# Reading the interface of a minibinder against a DNA repair methyltransferase

The target is methylated-DNA--protein-cysteine methyltransferase from Alphaproteobacteria.

Target sequence: MLTTATLPSPIGPITLVLRGDTIVICEFADRAARVAKQLETFFPDEETQDGAAPGPIVQAFEAYFSGDRDALDSLDTDPLGTDYERKVWQALRGVPAGNTTSYGAMAKELGSSPRAIGRANGRNPVCLIHPCHRVIGADGSLTGYAGGLDRKEWLLRHEGAMLAL

The starting design is an 86-residue minibinder with a tyrosine-rich N-terminal loop followed by helices. It has no reliably predicted position on the target.

Starting sequence: SYYYYYYYYYDDEEEESLEAVFKLLYKFYDEAYEKGLTKEELAEIVFNNLSPKSQKYFKSDPKKLRIFLYVVNLFINTKEVLKEQQ

In silico complex, binder last:
Amino acid sequence: MLTTATLPSPIGPITLVLRGDTIVICEFADRAARVAKQLETFFPDEETQDGAAPGPIVQAFEAYFSGDRDALDSLDTDPLGTDYERKVWQALRGVPAGNTTSYGAMAKELGSSPRAIGRANGRNPVCLIHPCHRVIGADGSLTGYAGGLDRKEWLLRHEGAMLAL
Amino acid sequence: SYYYYYYYYYDDEEEESLEAVFKLLYKFYDEAYEKGLTKEELAEIVFNNLSPKSQKYFKSDPKKLRIFLYVVNLFINTKEVLKEQQ
């Protein structure tokens, strides 16, 4: 049994899908097709129900958006994908709020290519907590983000990786 | 070079069909809510207003129809959360 919950945020509602206290999907709600495809691919026979996220998870998101930039770091996740994809997504958790990395730097770290890193980032089913928004071009360009470049910029400014206006 | 988050639509037909679903949801949700329609009634209205090509796409495979229904349900839940925060 999976629980689907919706949380508010300053940059639009967020959909969480949970098995117990473990987050298997975190996505902006206007990207519902990405959620649906992830559910159909990895949980085709599992029922989903609408419900509330556990209180500690709600509090972590509230704290994160209120300025506690590390508040999501301890949340339990299980992003499903290939072994390579999970390796990339786990490496993302090593990029702290207020910092960025590049596709090339991650490729070097993982023995991979920048294009393969970019593809894995685009498939990240648990955004924010696996912080794919912190991966940018070597020239500082934002390049892309599944939630949209306006959100990527907002998150980086919120975390102190870019100057607030 | 450009490194993109890959938008996860596998082909043009899927992307076009899901984009149409979102456009119809944005078009009809407020009226459906005012009239007290169920999730199933709104899903039926949205489906019936899709092009014949998109209707065929979603009906071609039970998996695709489930994706359509998930998208409608997630959209409605998002709107309900937003209304509760007013």

Every structure here is computed, and every gain, loss or lack of change is an estimate, with nothing measured. Each mutant is made from, and compared with, the best design so far, called the baseline. Replacements always refer to binder residues.

## The binder's helices and N-terminal loop

What does K39H, in the binder's second helix, do to predicted affinity?

Result: K39H is expected to reduce affinity. Histidine is shorter than lysine and usually uncharged, but neither design settles on the target in a dependable way, so contacts cannot explain the loss. The starting design remains the baseline.

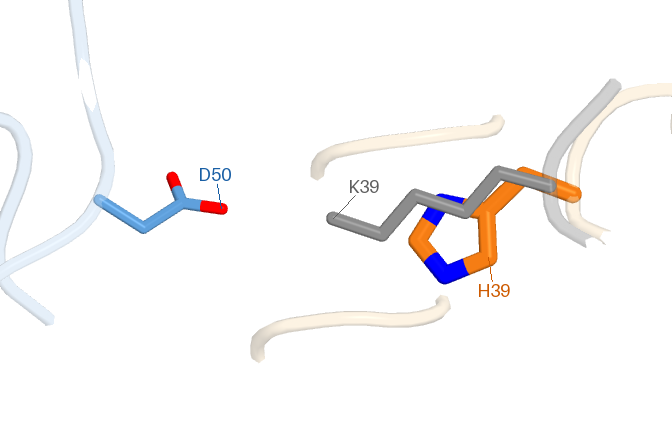
K39H is shown near target D50, with the old side chain gray, the new one orange and target residues blue. These views use one predicted model apiece and draw its polar contacts as dashes; only those that persist from model to model count as bonds in the text.

How does a mutant combining Y4F, Y8M and Y10S in the loop with V71P in the fourth helix compare?

Result: It is expected to be a weaker binder. The loop loses aromatic or hydroxyl groups, and proline tends to disrupt helices. The placement is still uncertain, however, and no single replacement can be blamed. None is kept.

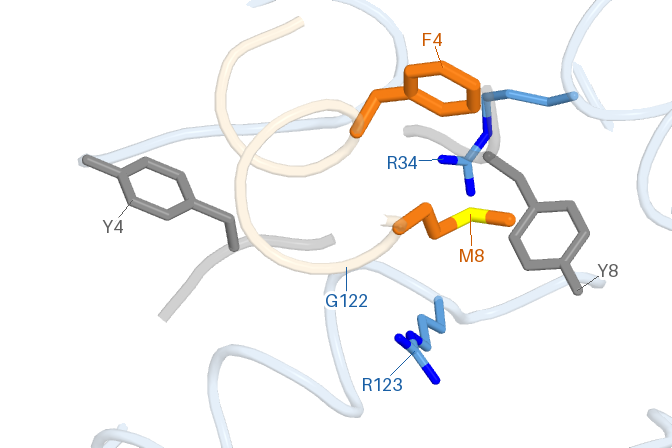
Y4F and Y8M are shown with target R34, G122 and R123, with the old binder laid onto the new pose.

What follows from V81F, near the end of the fourth helix?

Result: V81F is expected to enhance affinity greatly. The binder now takes up a defined position, with F81 resting against target T6, L7, P8 and P13. This largely nonpolar patch of strand and loop suits a broad aromatic ring, which probably provides an anchor that the smaller valine cannot. This mutant becomes the baseline.

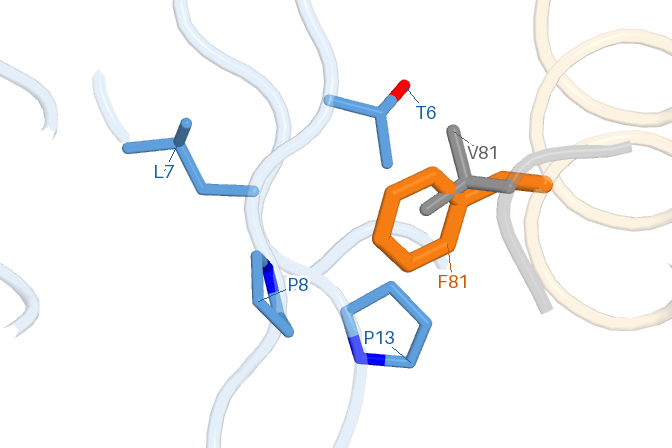
V81F is shown with target T6, L7, P8 and P13.

## Around the target helix from A32 to E40

How does L18V, in the binder's first helix, affect the prediction?

Result: A weaker binder is expected from L18V. L18 only grazes target A33, whereas V18 sits more firmly against it, so the contacts do not account for the loss. Valine's lower preference for helices is one possible cause. L18 stays.

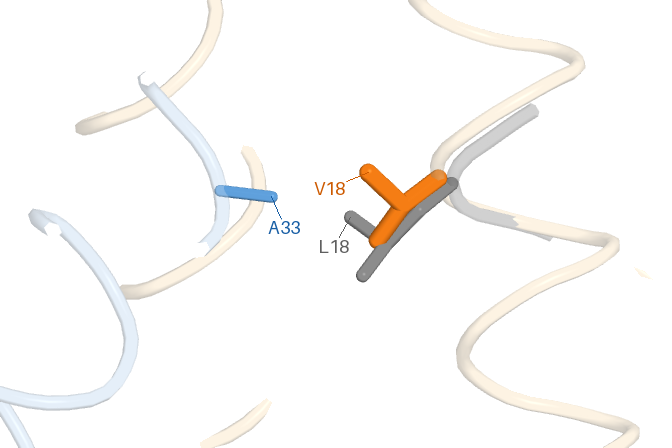
L18V is shown with target A33.

What is the effect of Y70H, midway along the fourth helix?

Result: Y70H is expected to enhance affinity. Both rings lie against target A36 and L39, and elsewhere binder Y9 loses its contact with target R123. The smaller ring may fit this spot more comfortably, though the contacts offer no clear reason for the gain. H70 joins F81 in the baseline.

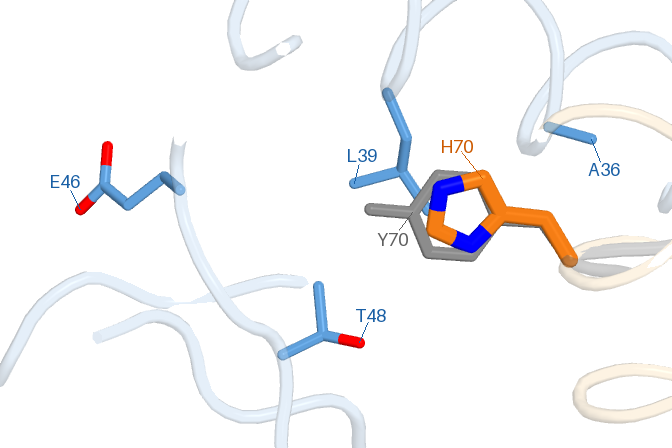
Y70H is shown with target A36, L39, E46 and T48.

What happens when Y10F in the loop, E14Q in the first helix, and I67D and H70I in the fourth are combined?

Result: This mutant is expected to be a much weaker binder. F10 touches target A33, R34 and K37 but lacks tyrosine's hydrogen bond to the R34 backbone. Q14 gives up the salt bridge from E14 to target K37. D67 puts a negative charge beside target E40, where isoleucine lies against K37 and E40, while I70 keeps the contacts with A36 and L39.

The binder also shifts. Its R66 trades a salt bridge with E40 for hydrogen bonds to the target backbone at L39 and F43, its Y8 reaches target R119, and its F22 leaves A33. Poorer charge matching is a plausible cause, but the replacements are not separated here. All are discarded.

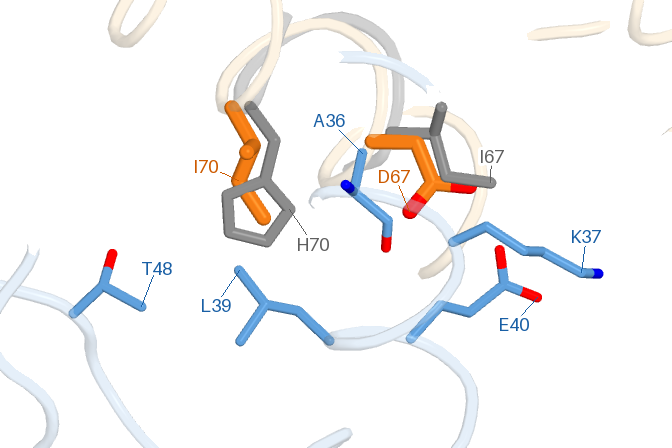
I67D and H70I are shown with target A36, K37, L39, E40 and T48.

## The N-terminal loop and the fourth helix

Does Y4Q, near the binder's N-terminus, change the outlook?

Result: Y4Q is expected to leave affinity about the same. Neither tyrosine nor glutamine makes a lasting contact with the target here, which probably explains why the ring is dispensable in this baseline. Y4 is retained.

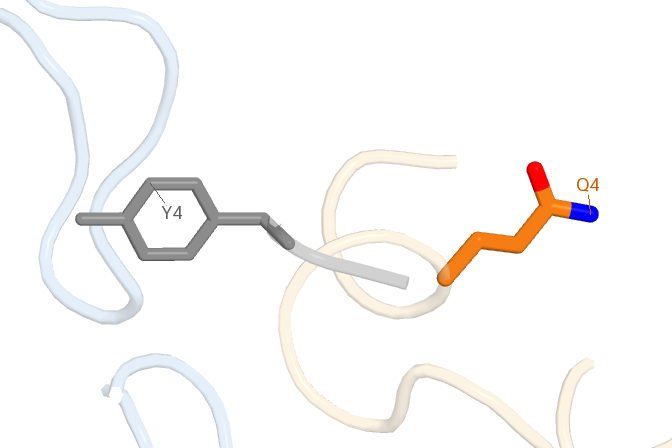
Y4Q is shown with the old binder laid onto the new pose and no target residue close enough to draw.

How do Y4H and Y10K in the loop fare together with K63F and L82I in the fourth helix?

Result: Together they are expected to reduce affinity. H4, like Y4, stays clear of the target. K10 loses both the hydrogen bond to the target's R34 backbone and the contact with K37. F63 still touches target E40, though without lysine's complementary charge, and I82 still touches P13. Elsewhere, binder T78 gains P13, but F22 leaves A33 and N73 loses its hydrogen bond to target D50. The loss cannot be assigned to any one change, and the baseline stands.

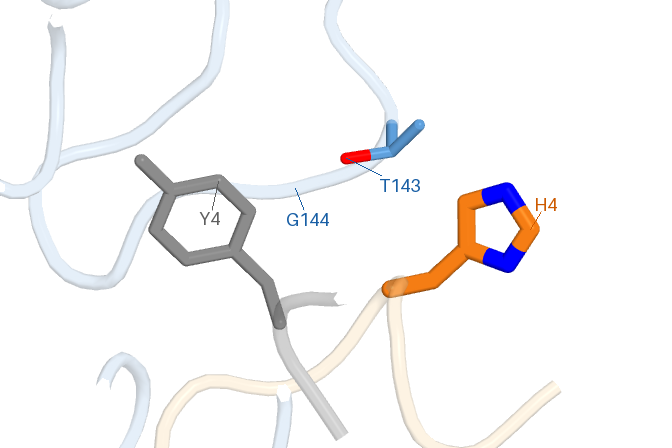
Y4H is shown with target T143 and G144, with the old binder laid onto the new pose.

What does N73K, in the fourth helix, do alone?

Result: Little change in affinity is expected. N73 hydrogen-bonds to target D50, while the longer lysine bonds to the side chain and backbone of T48. Binder Y5 also meets target G122, and Y9 meets R34 and K37. One polar attachment seems to substitute for another, and the mutant is not adopted.

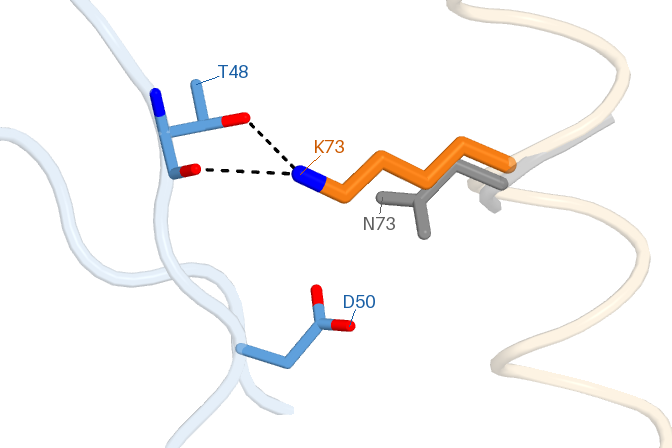
N73K is shown with target T48 and D50.

What if N73K comes with Y6D and Y10S in the loop and K53E in the third helix?

Result: The combination is expected to be a stronger binder. K73 again exchanges target D50 for T48. D6 loses tyrosine's faint contact with target G122, S10 only brushes K37 and no longer bonds to R34, and position 53 has no persistent target contact before or after.

The new contacts come from other loop residues. Binder Y4 settles against target G122 and hydrogen-bonds to the A146 backbone, and Y7 lies against R123. The altered loop may present its remaining tyrosines better. Since N73K alone makes little difference, the gain seems to need at least one of the other replacements, but which is unknown. All four enter the baseline.

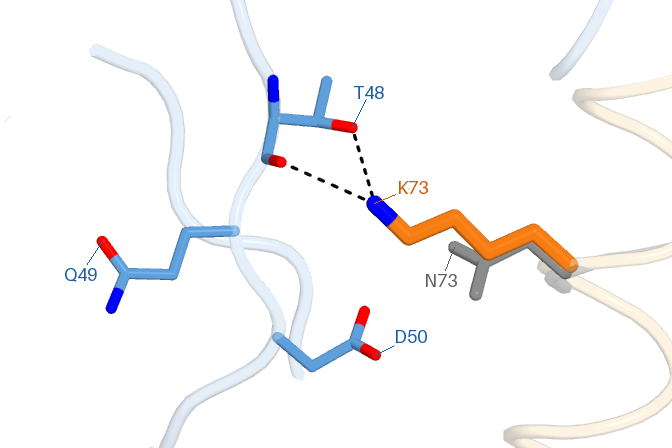
N73K is shown with target T48, Q49 and D50.

## The target's N-terminal patch and its K37 and E40 surface

How does the design respond to F81K, in the fourth helix?

Result: A large reduction in affinity is expected. Of the ring's partners, target T6, L7, P8 and P13, lysine keeps only T6. It instead forms a salt bridge with D50 and a hydrogen bond to the G51 backbone. The binder moves, gaining contacts with target A33 and D50, while its Y4 comes away from G122, G144 and Y145. The new polar bonds apparently cannot make up for the ring's nonpolar packing. F81 stays.

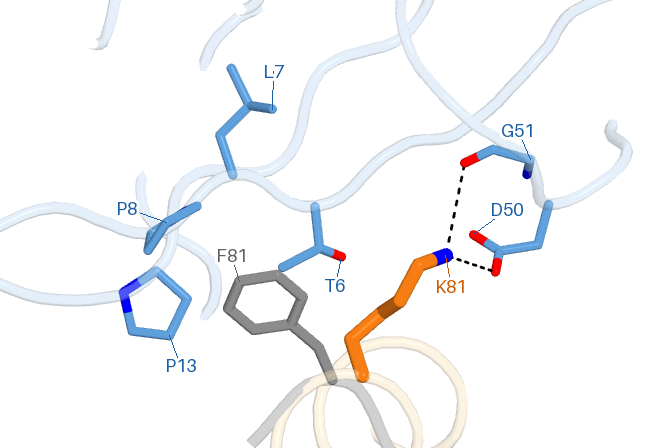
F81K is shown with target T6, L7, P8, P13, D50 and G51.

What comes of I67V, also in the fourth helix?

Result: I67V is expected to bind about as well as the baseline. Valine preserves the contacts with target K37 and E40 and adds A36. Although those partners have charged tips, their stems are hydrocarbon, and either branched nonpolar side chain seems able to cover them. The baseline keeps I67.

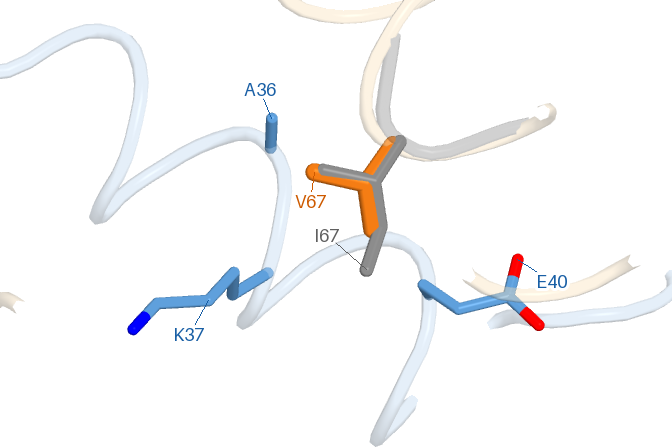
I67V is shown with target A36, K37 and E40.

Where does S10E, in the loop, leave predicted affinity?

Result: No appreciable change is expected. Glutamate could in principle pair with target K37, but like serine it only skims that residue, and no salt bridge forms. Binder V71 gains a contact with target A33, to no evident benefit. S10 remains.

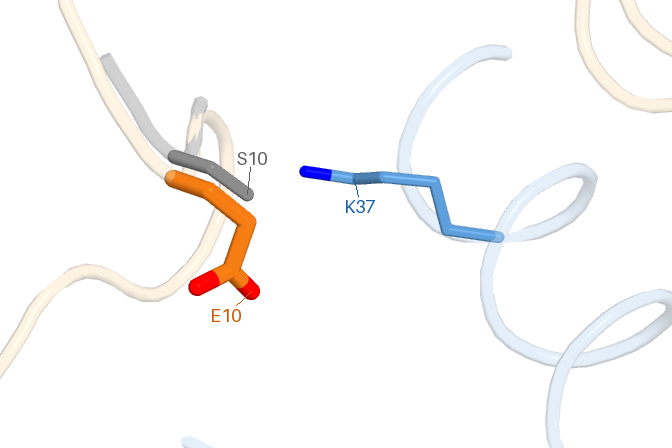
S10E is shown with target K37.

What does R66Y, in the fourth helix, mean for the interface?

Result: Affinity is expected to stay much the same. R66 lies against target E40 and forms a salt bridge with it. Tyrosine gives up the bridge but spreads over L39, E40 and P44, and binder V71 again meets A33. Broader packing may offset the lost charge pair. R66 is kept.

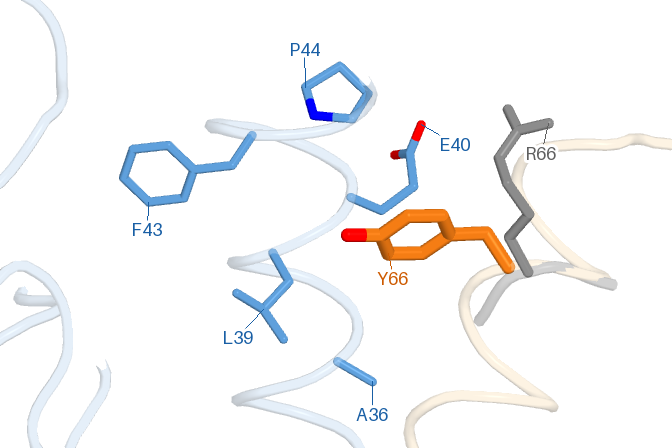
R66Y is shown with target A36, L39, E40, F43 and P44.

How does I67S compare with the baseline?

Result: I67S is expected to be a far weaker binder. Where isoleucine sits firmly against target K37 and E40, the small, polar serine makes only glancing contact with A36 and E40. The binder shifts, gaining contacts with target D30, A33 and P44, while its Y3 leaves Y103 and R115 and its Y4 leaves G122. Given that valine is tolerated, position 67 appears to need nonpolar bulk. I67 stays.

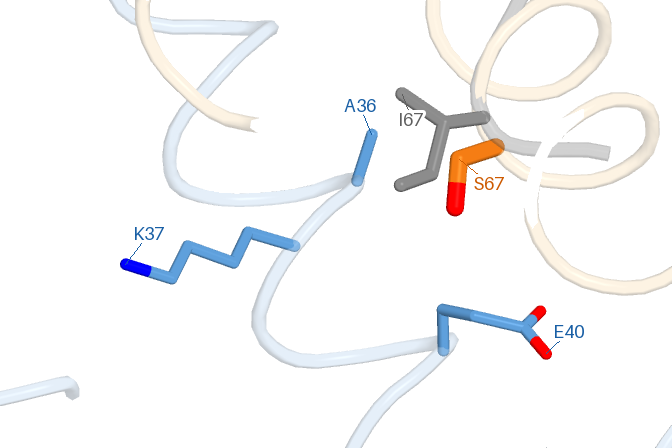
I67S is shown with target A36, K37 and E40.

## The complete interface

The best design carries Y6D, Y10S, K53E, Y70H, N73K and V81F. It is expected to be a much stronger binder than the start, and its interface is predicted with confidence.

Final sequence: SYYYYDYYYSDDEEEESLEAVFKLLYKFYDEAYEKGLTKEELAEIVFNNLSPESQKYFKSDPKKLRIFLHVVKLFINTKEFLKEQQ

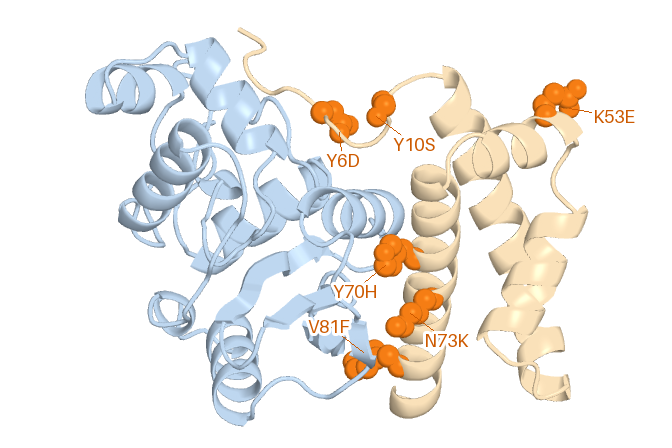
The whole final complex is shown with the target pale blue, the binder pale orange and the side chains that differ from the start as orange spheres.

The predictions favor a binder anchored by its fourth helix. The clearest preferences are an aromatic ring at position 81, over target T6, L7, P8 and P13, and isoleucine or valine at 67, against K37 and E40. Histidine is preferred to tyrosine at 70, beside A36 and L39. Binder L74, T78 and L82 extend this face, and F22 covers target A32 and A33.

Around that core, the model pairs binder E14 with target K37, K39 with D50 and R66 with E40, and binder N77 hydrogen-bonds to D50. Position 66 also accepts tyrosine, and 73 takes asparagine or lysine. Loop tyrosines 3, 4, 5 and 7 reach a second surface that includes target Y103, R115, R119, G122, R123 and Y145, while Y8 lies along R31, A33 and R34. These contacts are less well tested individually.

The predictions argue most strongly against lysine at 81 and serine at 67, and also against valine at 18 and, in the starting design, histidine at 39. An acid at 67, next to target E40, is suspect too, although it appears only alongside other replacements.